Engineer: Which surface does this minibinder cover? The target is a polyketide cyclase / dehydrase and lipid transport protein from Actinomycetes.

Target sequence: MRTVLLRMHVPARPAADVYRTLTDFARYPELSPAVRSVTVTEVDDVTSVSSWEVTFRAGILRWTEQDRFDRAAHTITFAQTEGDIPVFDGSWRCADVTGGSDVVFTARLDLGIPSLADALEPIAVRALVDNTVSIVTGLVGAVDVVDTEVGVLSGSAA

Starting binder: MSEEEKELIDDAKAVAKYFKGDDEIFKLYIKKLKKHAKNSDKLLEIFKKNPELAEAALKLLNQ

Predicted complex (target, then binder):
């Protein structure tokens, strides 16, 4: 299992505006060639269920996730409930800073293929980071990637 | 059966489903399978139940 922390800076845009654009999942397929489709069903004012098709290597990963929206904290949390990625959960957080906004993306990722994890999961993490930067860049125009941290978690069941 | 062999057997369905046509990843899987899973009726049964995996393995062997 891998953990990802991606820190981005968005010049000249308030966190509330950046947060609002990040919630528009329907635009993501236009902004990343790897995102083939996304379908969103609103459950209530702060919860949606979204279904995703994303290319990875020669295949397509398909999953459904629950998304929770905290407009006051400018935070989105998500977790896979069904699909091809046994562990895929994380968060987006937007915060006002001098000169614009910071966007922090976090994720945990387990492809469920332990025999190939050391070969595949680094590639999957790179694809996730690249897709995420592409999406944010398309949504807000200019993004500085400040930091990328990748962790490895082996063998613990939860 | 070793823990590595069990992982490879358990992973077969996912490998067949997600990496059909990915020669690099599939070669790595087949190499590991050959190294750790030498004579297993369970491996044969997995190939019978996962024709895409069997097809891909035959394609790689006939290169």
């Amino acid at each position: 299992m891998r953990t990802v922390l991606l820190r981005m800076h968005v010049p000249a845009r308030p966190a509330a505006d950046v947060y609002r654009t990040l919630t528009d999942f329907a635009r993501y397929p236009e902004l990343s060639p790897a995102v083939r489709s996304v379908t969103v069903t609103e459950v209530d004012d702060v919860t949606s269920v979204s279904s995703w098709e994303v290319t990875f290597r020669a295949g397509i990963l398909r999953w459904t996730e629950q998304d929770r929206f905290d407009r006051a904290a400018h935070t989105i949390t998500f977790a896979q409930t069904e699909g091809d990625i046994p562990v895929f959960d994380g968060s987006w957080r937007c915060a006002d800073v001098t000169g614009g906004s910071d966007v922090v993306f976090t994720a945990r990722l387990d492809l469920g293929i332990p025999s190939l994890a050391d070969a595949l999961e680094p590639i999957a993490v790179r694809a996730l980071v690249d897709n995420t930067v592409s999406i944010v860049t398309g949504l807000v125009g200019a993004v500085d990637v400040v930091d990328t941290e990748v962790g490895v978690l082996s063998g613990s069941a939860a | 059966m070793s823990e590595e062999e069990k992982e490879l057997i358990d992973d077969a369905k996912a490998v067949a489903k997600y990496f059909k046509g990915d020669d690099e990843i599939f070669k790595l899987y087949i190499k590991k399978l050959k190294k750790h899973a030498k004579n297993s009726d369970k491996l044969l049964e997995i190939f019978k139940k996962n024709p895409e995996l069997a097809e891909a393995a035959l394609k790689l062997l006939n290169q």

Analyst: Its first two helices and their connecting loop cover the target's stretch from G112 to L120, along with F56 to L61 and D84. Every structure here is computed, and each effect on binding is a judgment drawn from a model's rating of the interface, with nothing measured.

Engineer: The first mutation is E7D. The binder's E7, in helix 1, rests against target P114.

Analyst: It outperforms the start in silico by a wide margin and becomes the working design. D7 touches both P114 and S115. The shorter side chain keeps the charge and probably fits closer to this loop.

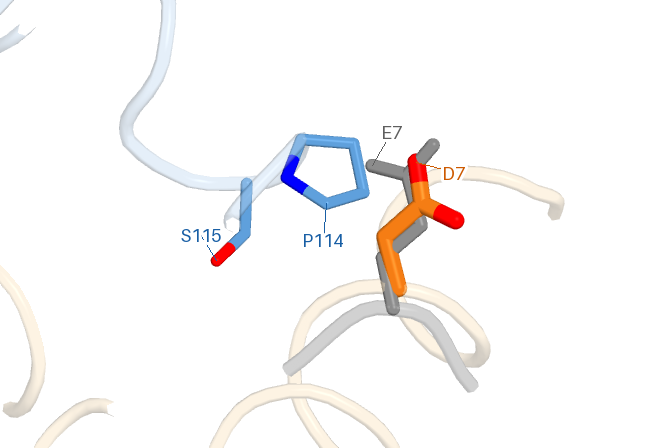
E7D beside target P114 and S115, with the old side chain gray, the new one orange and target residues blue. Each close-up shows one of several predicted models, with close polar atoms joined by dashes; a bond that most other predictions lack is treated as absent in the text.

Engineer: What about L8N, A14F, D22Y and E24Y? L8 touches target S115, A14 touches I113, and D22 and E24 form salt bridges with R57.

Analyst: The set is predicted to be severely damaging, and the model cannot place the binder reliably. Removing both acids around R57 may contribute, though no mutation is isolated.

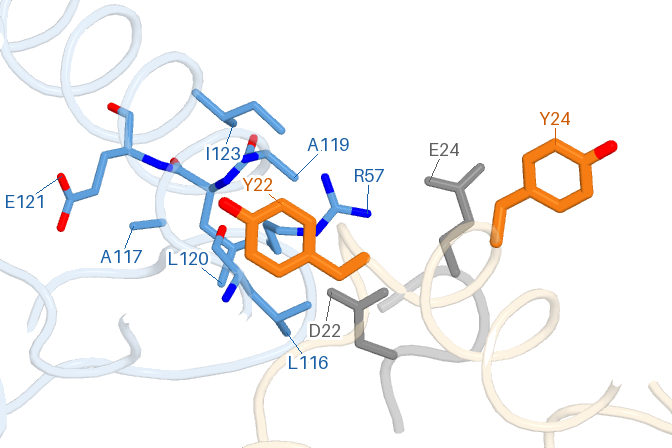
D22Y and E24Y overlaid on the earlier pose, near target R57 and L120.

Engineer: And D11M? D11, in helix 1, lies against target I113 to S115, hydrogen bonding to S115, including its backbone.

Analyst: It underperforms badly in silico, with no dependable pose. Methionine cannot reproduce the carboxylate's hydrogen bonds, which likely anchor this loop.

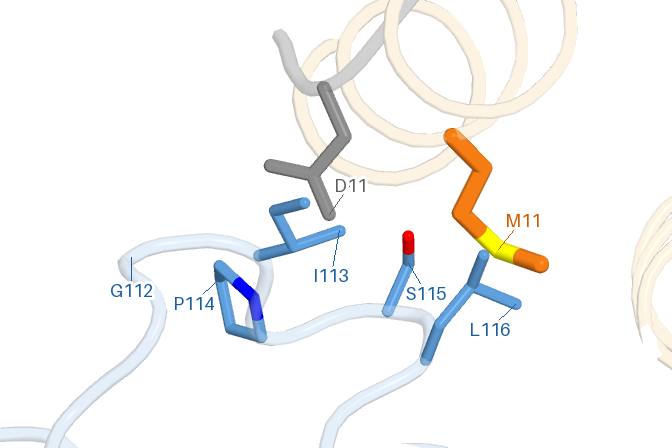
D11M overlaid on the earlier pose, beside target G112 to L116.

Engineer: E5A changes a helix 1 residue with no lasting target contact.

Analyst: It is predicted to be damaging. A5 makes no steady contact either, so the contacts leave this unexplained.

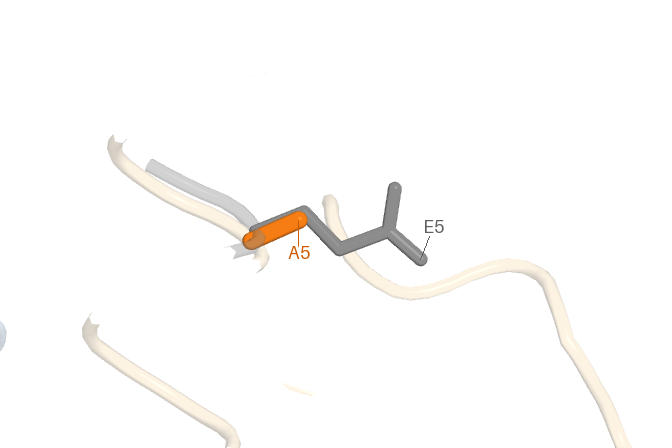
E5A, with no target residue near enough to draw.

Engineer: Take D7Q, G21I, Y29N and K32V. D7 meets target P114 and S115, G21 grazes A58, Y29 brushes S115 and L116, and K32 leans on L116.

Analyst: This variant heavily underperforms in silico, and its placement is uncertain. Losing the short acid could matter, as could putting a branched residue in place of a flexible loop glycine.

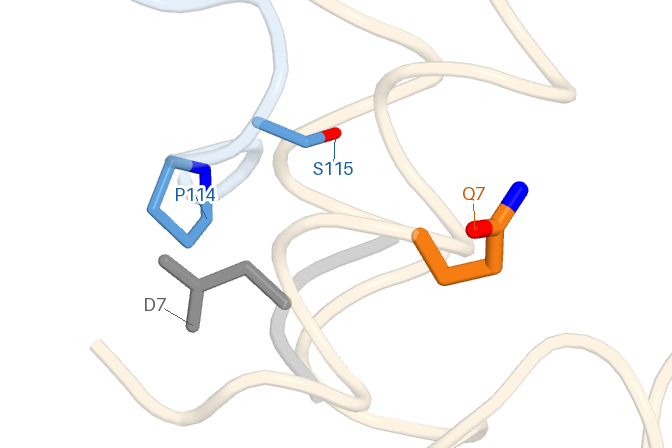
D7Q overlaid on the earlier pose, beside target P114 and S115.

Engineer: How about D11I, V15K, F19Y and I25W? D11 bonds to target S115, and V15 skims I113 and L116. F19 contacts F56, R57, I113 and L120, while I25 meets R57 and L120.

Analyst: Together they are predicted to be very damaging, leaving no credible pose. They remove D11's hydrogen bonding and bring charge and bulk into a largely nonpolar patch, either of which might suffice.

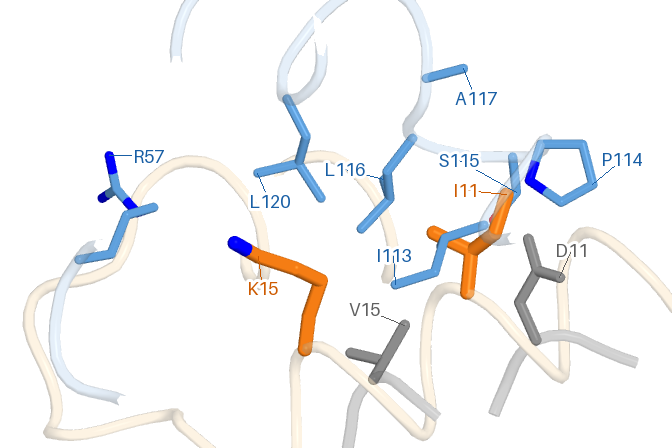
D11I and V15K overlaid on the earlier pose, near target I113, S115 and L116.

Engineer: What does F19Y do alone, at that same patch?

Analyst: It too underperforms sharply in silico, without a reliable pose. Tyrosine adds only a hydroxyl, which suggests that the space by target F56, I113 and L120 offers it too little room or no hydrogen-bonding partner.

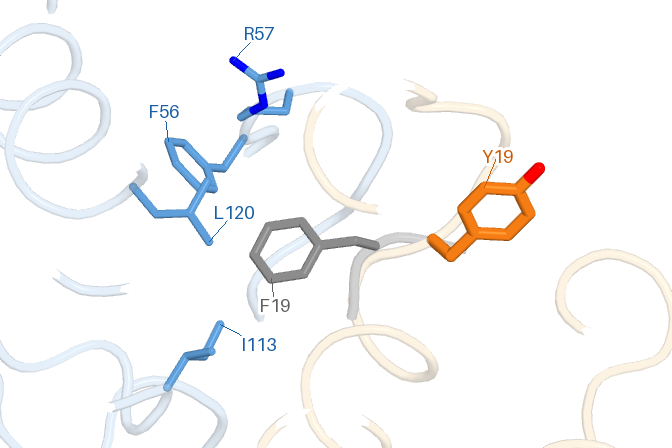
F19Y among target F56, R57, I113 and L120.

Engineer: Next come Y18L, K31E and E52D. Y18 touches and hydrogen bonds to target D84. K31 in helix 2 and E52 in helix 4 have no steady contacts.

Analyst: The combination is predicted to be advantageous and becomes the working design. L18 still touches D84 without the hydrogen bond, so that bond appears dispensable. E31 and D52 stay off the interface, and the gain cannot be assigned to one mutation.

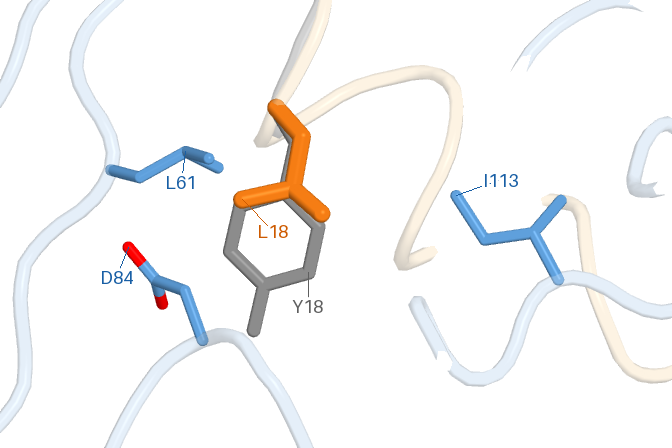
Y18L near target L61, D84 and I113.

Engineer: Consider L8F, A14T, K17L and G21A. L8 sits against target S115 and A14 against I113. K17 now forms a salt bridge with D84, and G21 just reaches A58.

Analyst: In silico this underperforms greatly, and no trustworthy pose emerges. Leucine cannot keep the salt bridge, and the larger residues elsewhere may crowd the target.

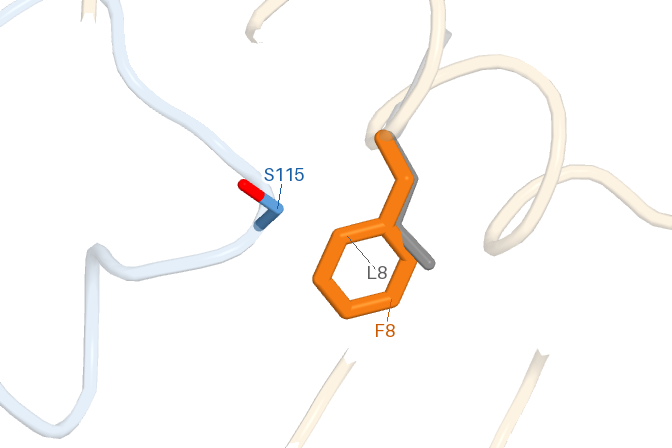
L8F beside target S115.

Engineer: And L8F by itself, where leucine touches S115?

Analyst: That alone is predicted to be highly damaging. F8 still touches S115, so the contacts show no clear cause. The rigid ring may fit less well than leucine.

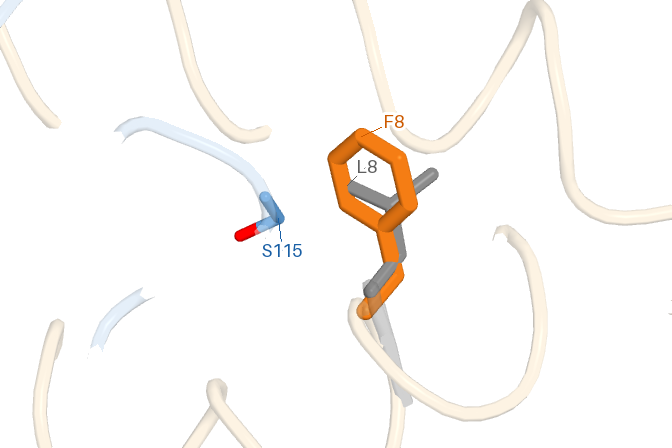
L8F on its own, next to target S115.

Engineer: K13P puts proline into helix 1, at a position without steady target contact.

Analyst: It is predicted to be tolerated, with about the same result, and is not carried forward. P13 also stays off the target. Proline usually disrupts helices, so this is weak reassurance about the fold.

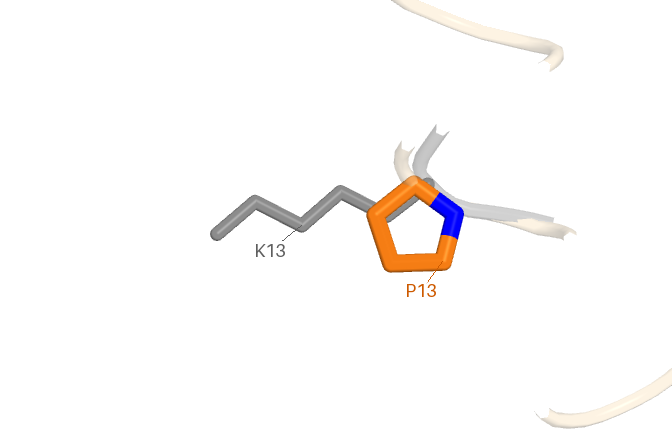
K13P, with no target residue within drawing range.

Engineer: What of D7E, L8R, K17R and L28F? D7 and L8 meet target S115, D7 also meets P114, K17 pairs with D84, and L28 rests on L116.

Analyst: The variant falls far behind, underperforming in silico with no settled pose. Every replacement is larger, so crowding is plausible, and D7E undoes the earlier favorable mutation.

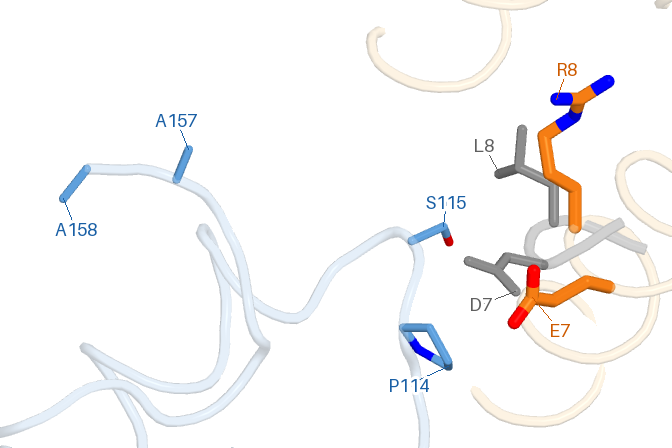
D7E and L8R near target P114, S115, A157 and A158.

Engineer: Now D11A, D22E and I25V. D11 bonds to target S115, D22 pairs with R57 and touches A58, and I25 lies against R57 and L120.

Analyst: They are predicted to be strongly damaging, and the binder's position becomes uncertain. The latter two are conservative, so I suspect the loss of D11's hydrogen bonds, as with D11M, but cannot separate the effects.

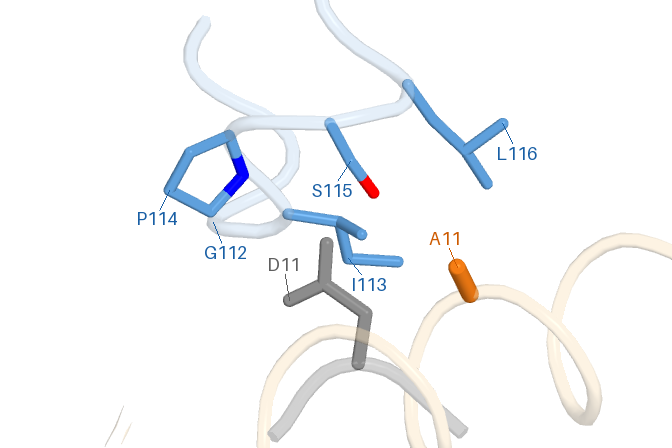
D11A beside target G112 to L116.

Engineer: D10N alters the neighboring residue, which has no persistent target contact.

Analyst: The prediction is that it is tolerated, with little change, so the working design stays. N10 remains off the interface, which may be why its charge matters little. Elsewhere, the binder's D22 gains packing against target R57.

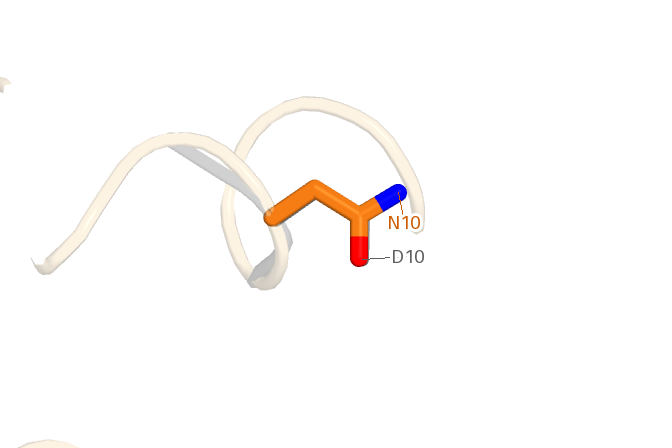
D10N, with no target residue close enough to show.

Engineer: How do E4L, D7E and I30V fare? Only D7 has steady contacts, with target P114 and S115.

Analyst: They underperform in silico by a large margin. E7 retains only P114. The binder's L8 loses S115, D11 loses P114 and L28 loses L116, although L18 gains target L61. The longer acid may displace the binder along this loop, though the other mutations could contribute.

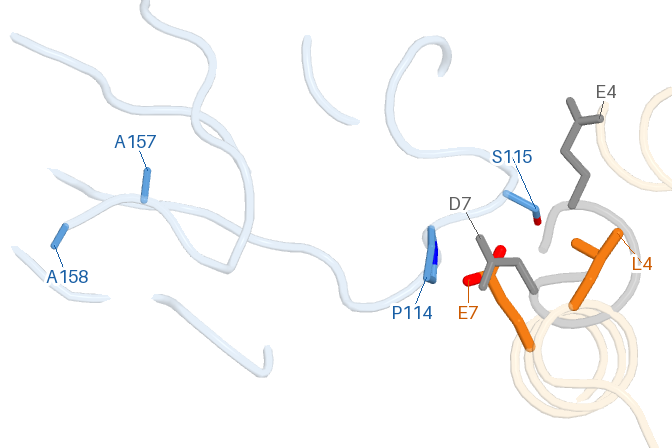
D7E and E4L near target P114, S115, A157 and A158.

Engineer: Then there are I9L and D10N in helix 1, A37V in a loop and L61A in the binder's helix 4. None of these positions steadily touches the target.

Analyst: This set is predicted to be advantageous and becomes the working design. The new residues also stay off the target, while the binder's L18 gains contact with target L61. A subtle shift in the binder's own packing is possible, but the cause is unresolved, and D10N alone changes little.

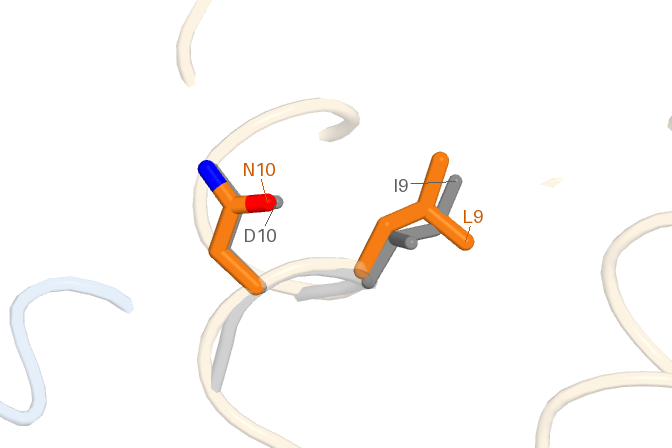
I9L and D10N, with no target residue near enough to appear.

Engineer: What about D11W, L18P, D22N and E24Y? D11 bonds to target S115, L18 touches L61 and D84, and D22 and E24 pair with R57.

Analyst: The predicted effect is severely damaging, with no convincing pose. The variant removes the acids facing S115 and R57 and puts proline in helix 1, any of which could be responsible.

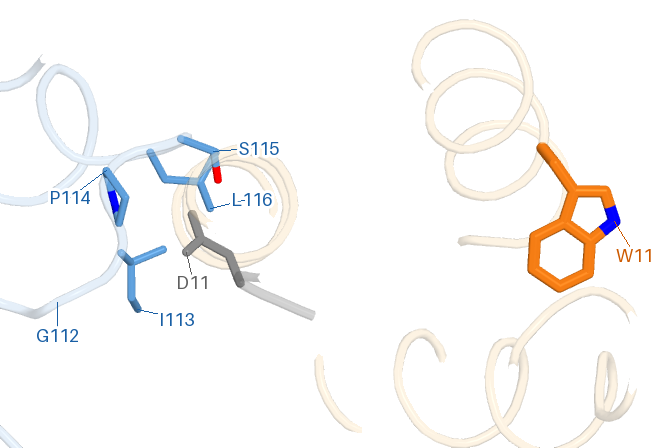
D11W overlaid on the earlier pose, beside target G112 to L116.

Engineer: Which design is best overall?

Analyst: The one carrying E7D, I9L, D10N, Y18L, K31E, A37V, E52D and L61A. It far outperforms the start in silico, and its interface is predicted with confidence.

Final binder: MSEEEKDLLNDAKAVAKLFKGDDEIFKLYIEKLKKHVKNSDKLLEIFKKNPDLAEAALKLANQ

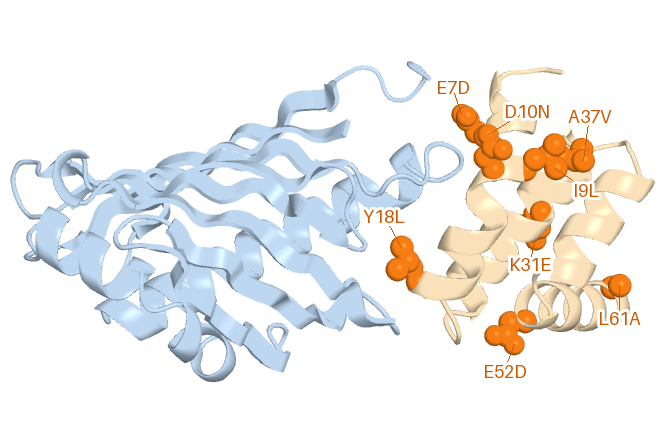
The final complex, with the target pale blue, the binder pale orange and side chains that differ from the start as orange spheres.

Engineer: So what does this target want from a binder?

Analyst: The predictions favor short acids against the target's P114 and S115: aspartate at binder position 7, and at 11 for hydrogen bonding. They also favor leucine at 8, and phenylalanine at 19 against target F56, I113 and L120. Single mutations support each of these.

Less directly, they favor keeping D22 and E24 by target R57, K17 by D84, and L18 by L61 and D84. The binder's A14, I25, L28 and Y29 provide packing on I113, L120 and L116, while K32 hydrogen bonds to the S115 backbone.

They argue against a longer side chain at 7, phenylalanine at 8, a nonpolar residue at 11 and a hydroxyl at 19. Even positions off the interface need care, as the predicted cost of E5A shows.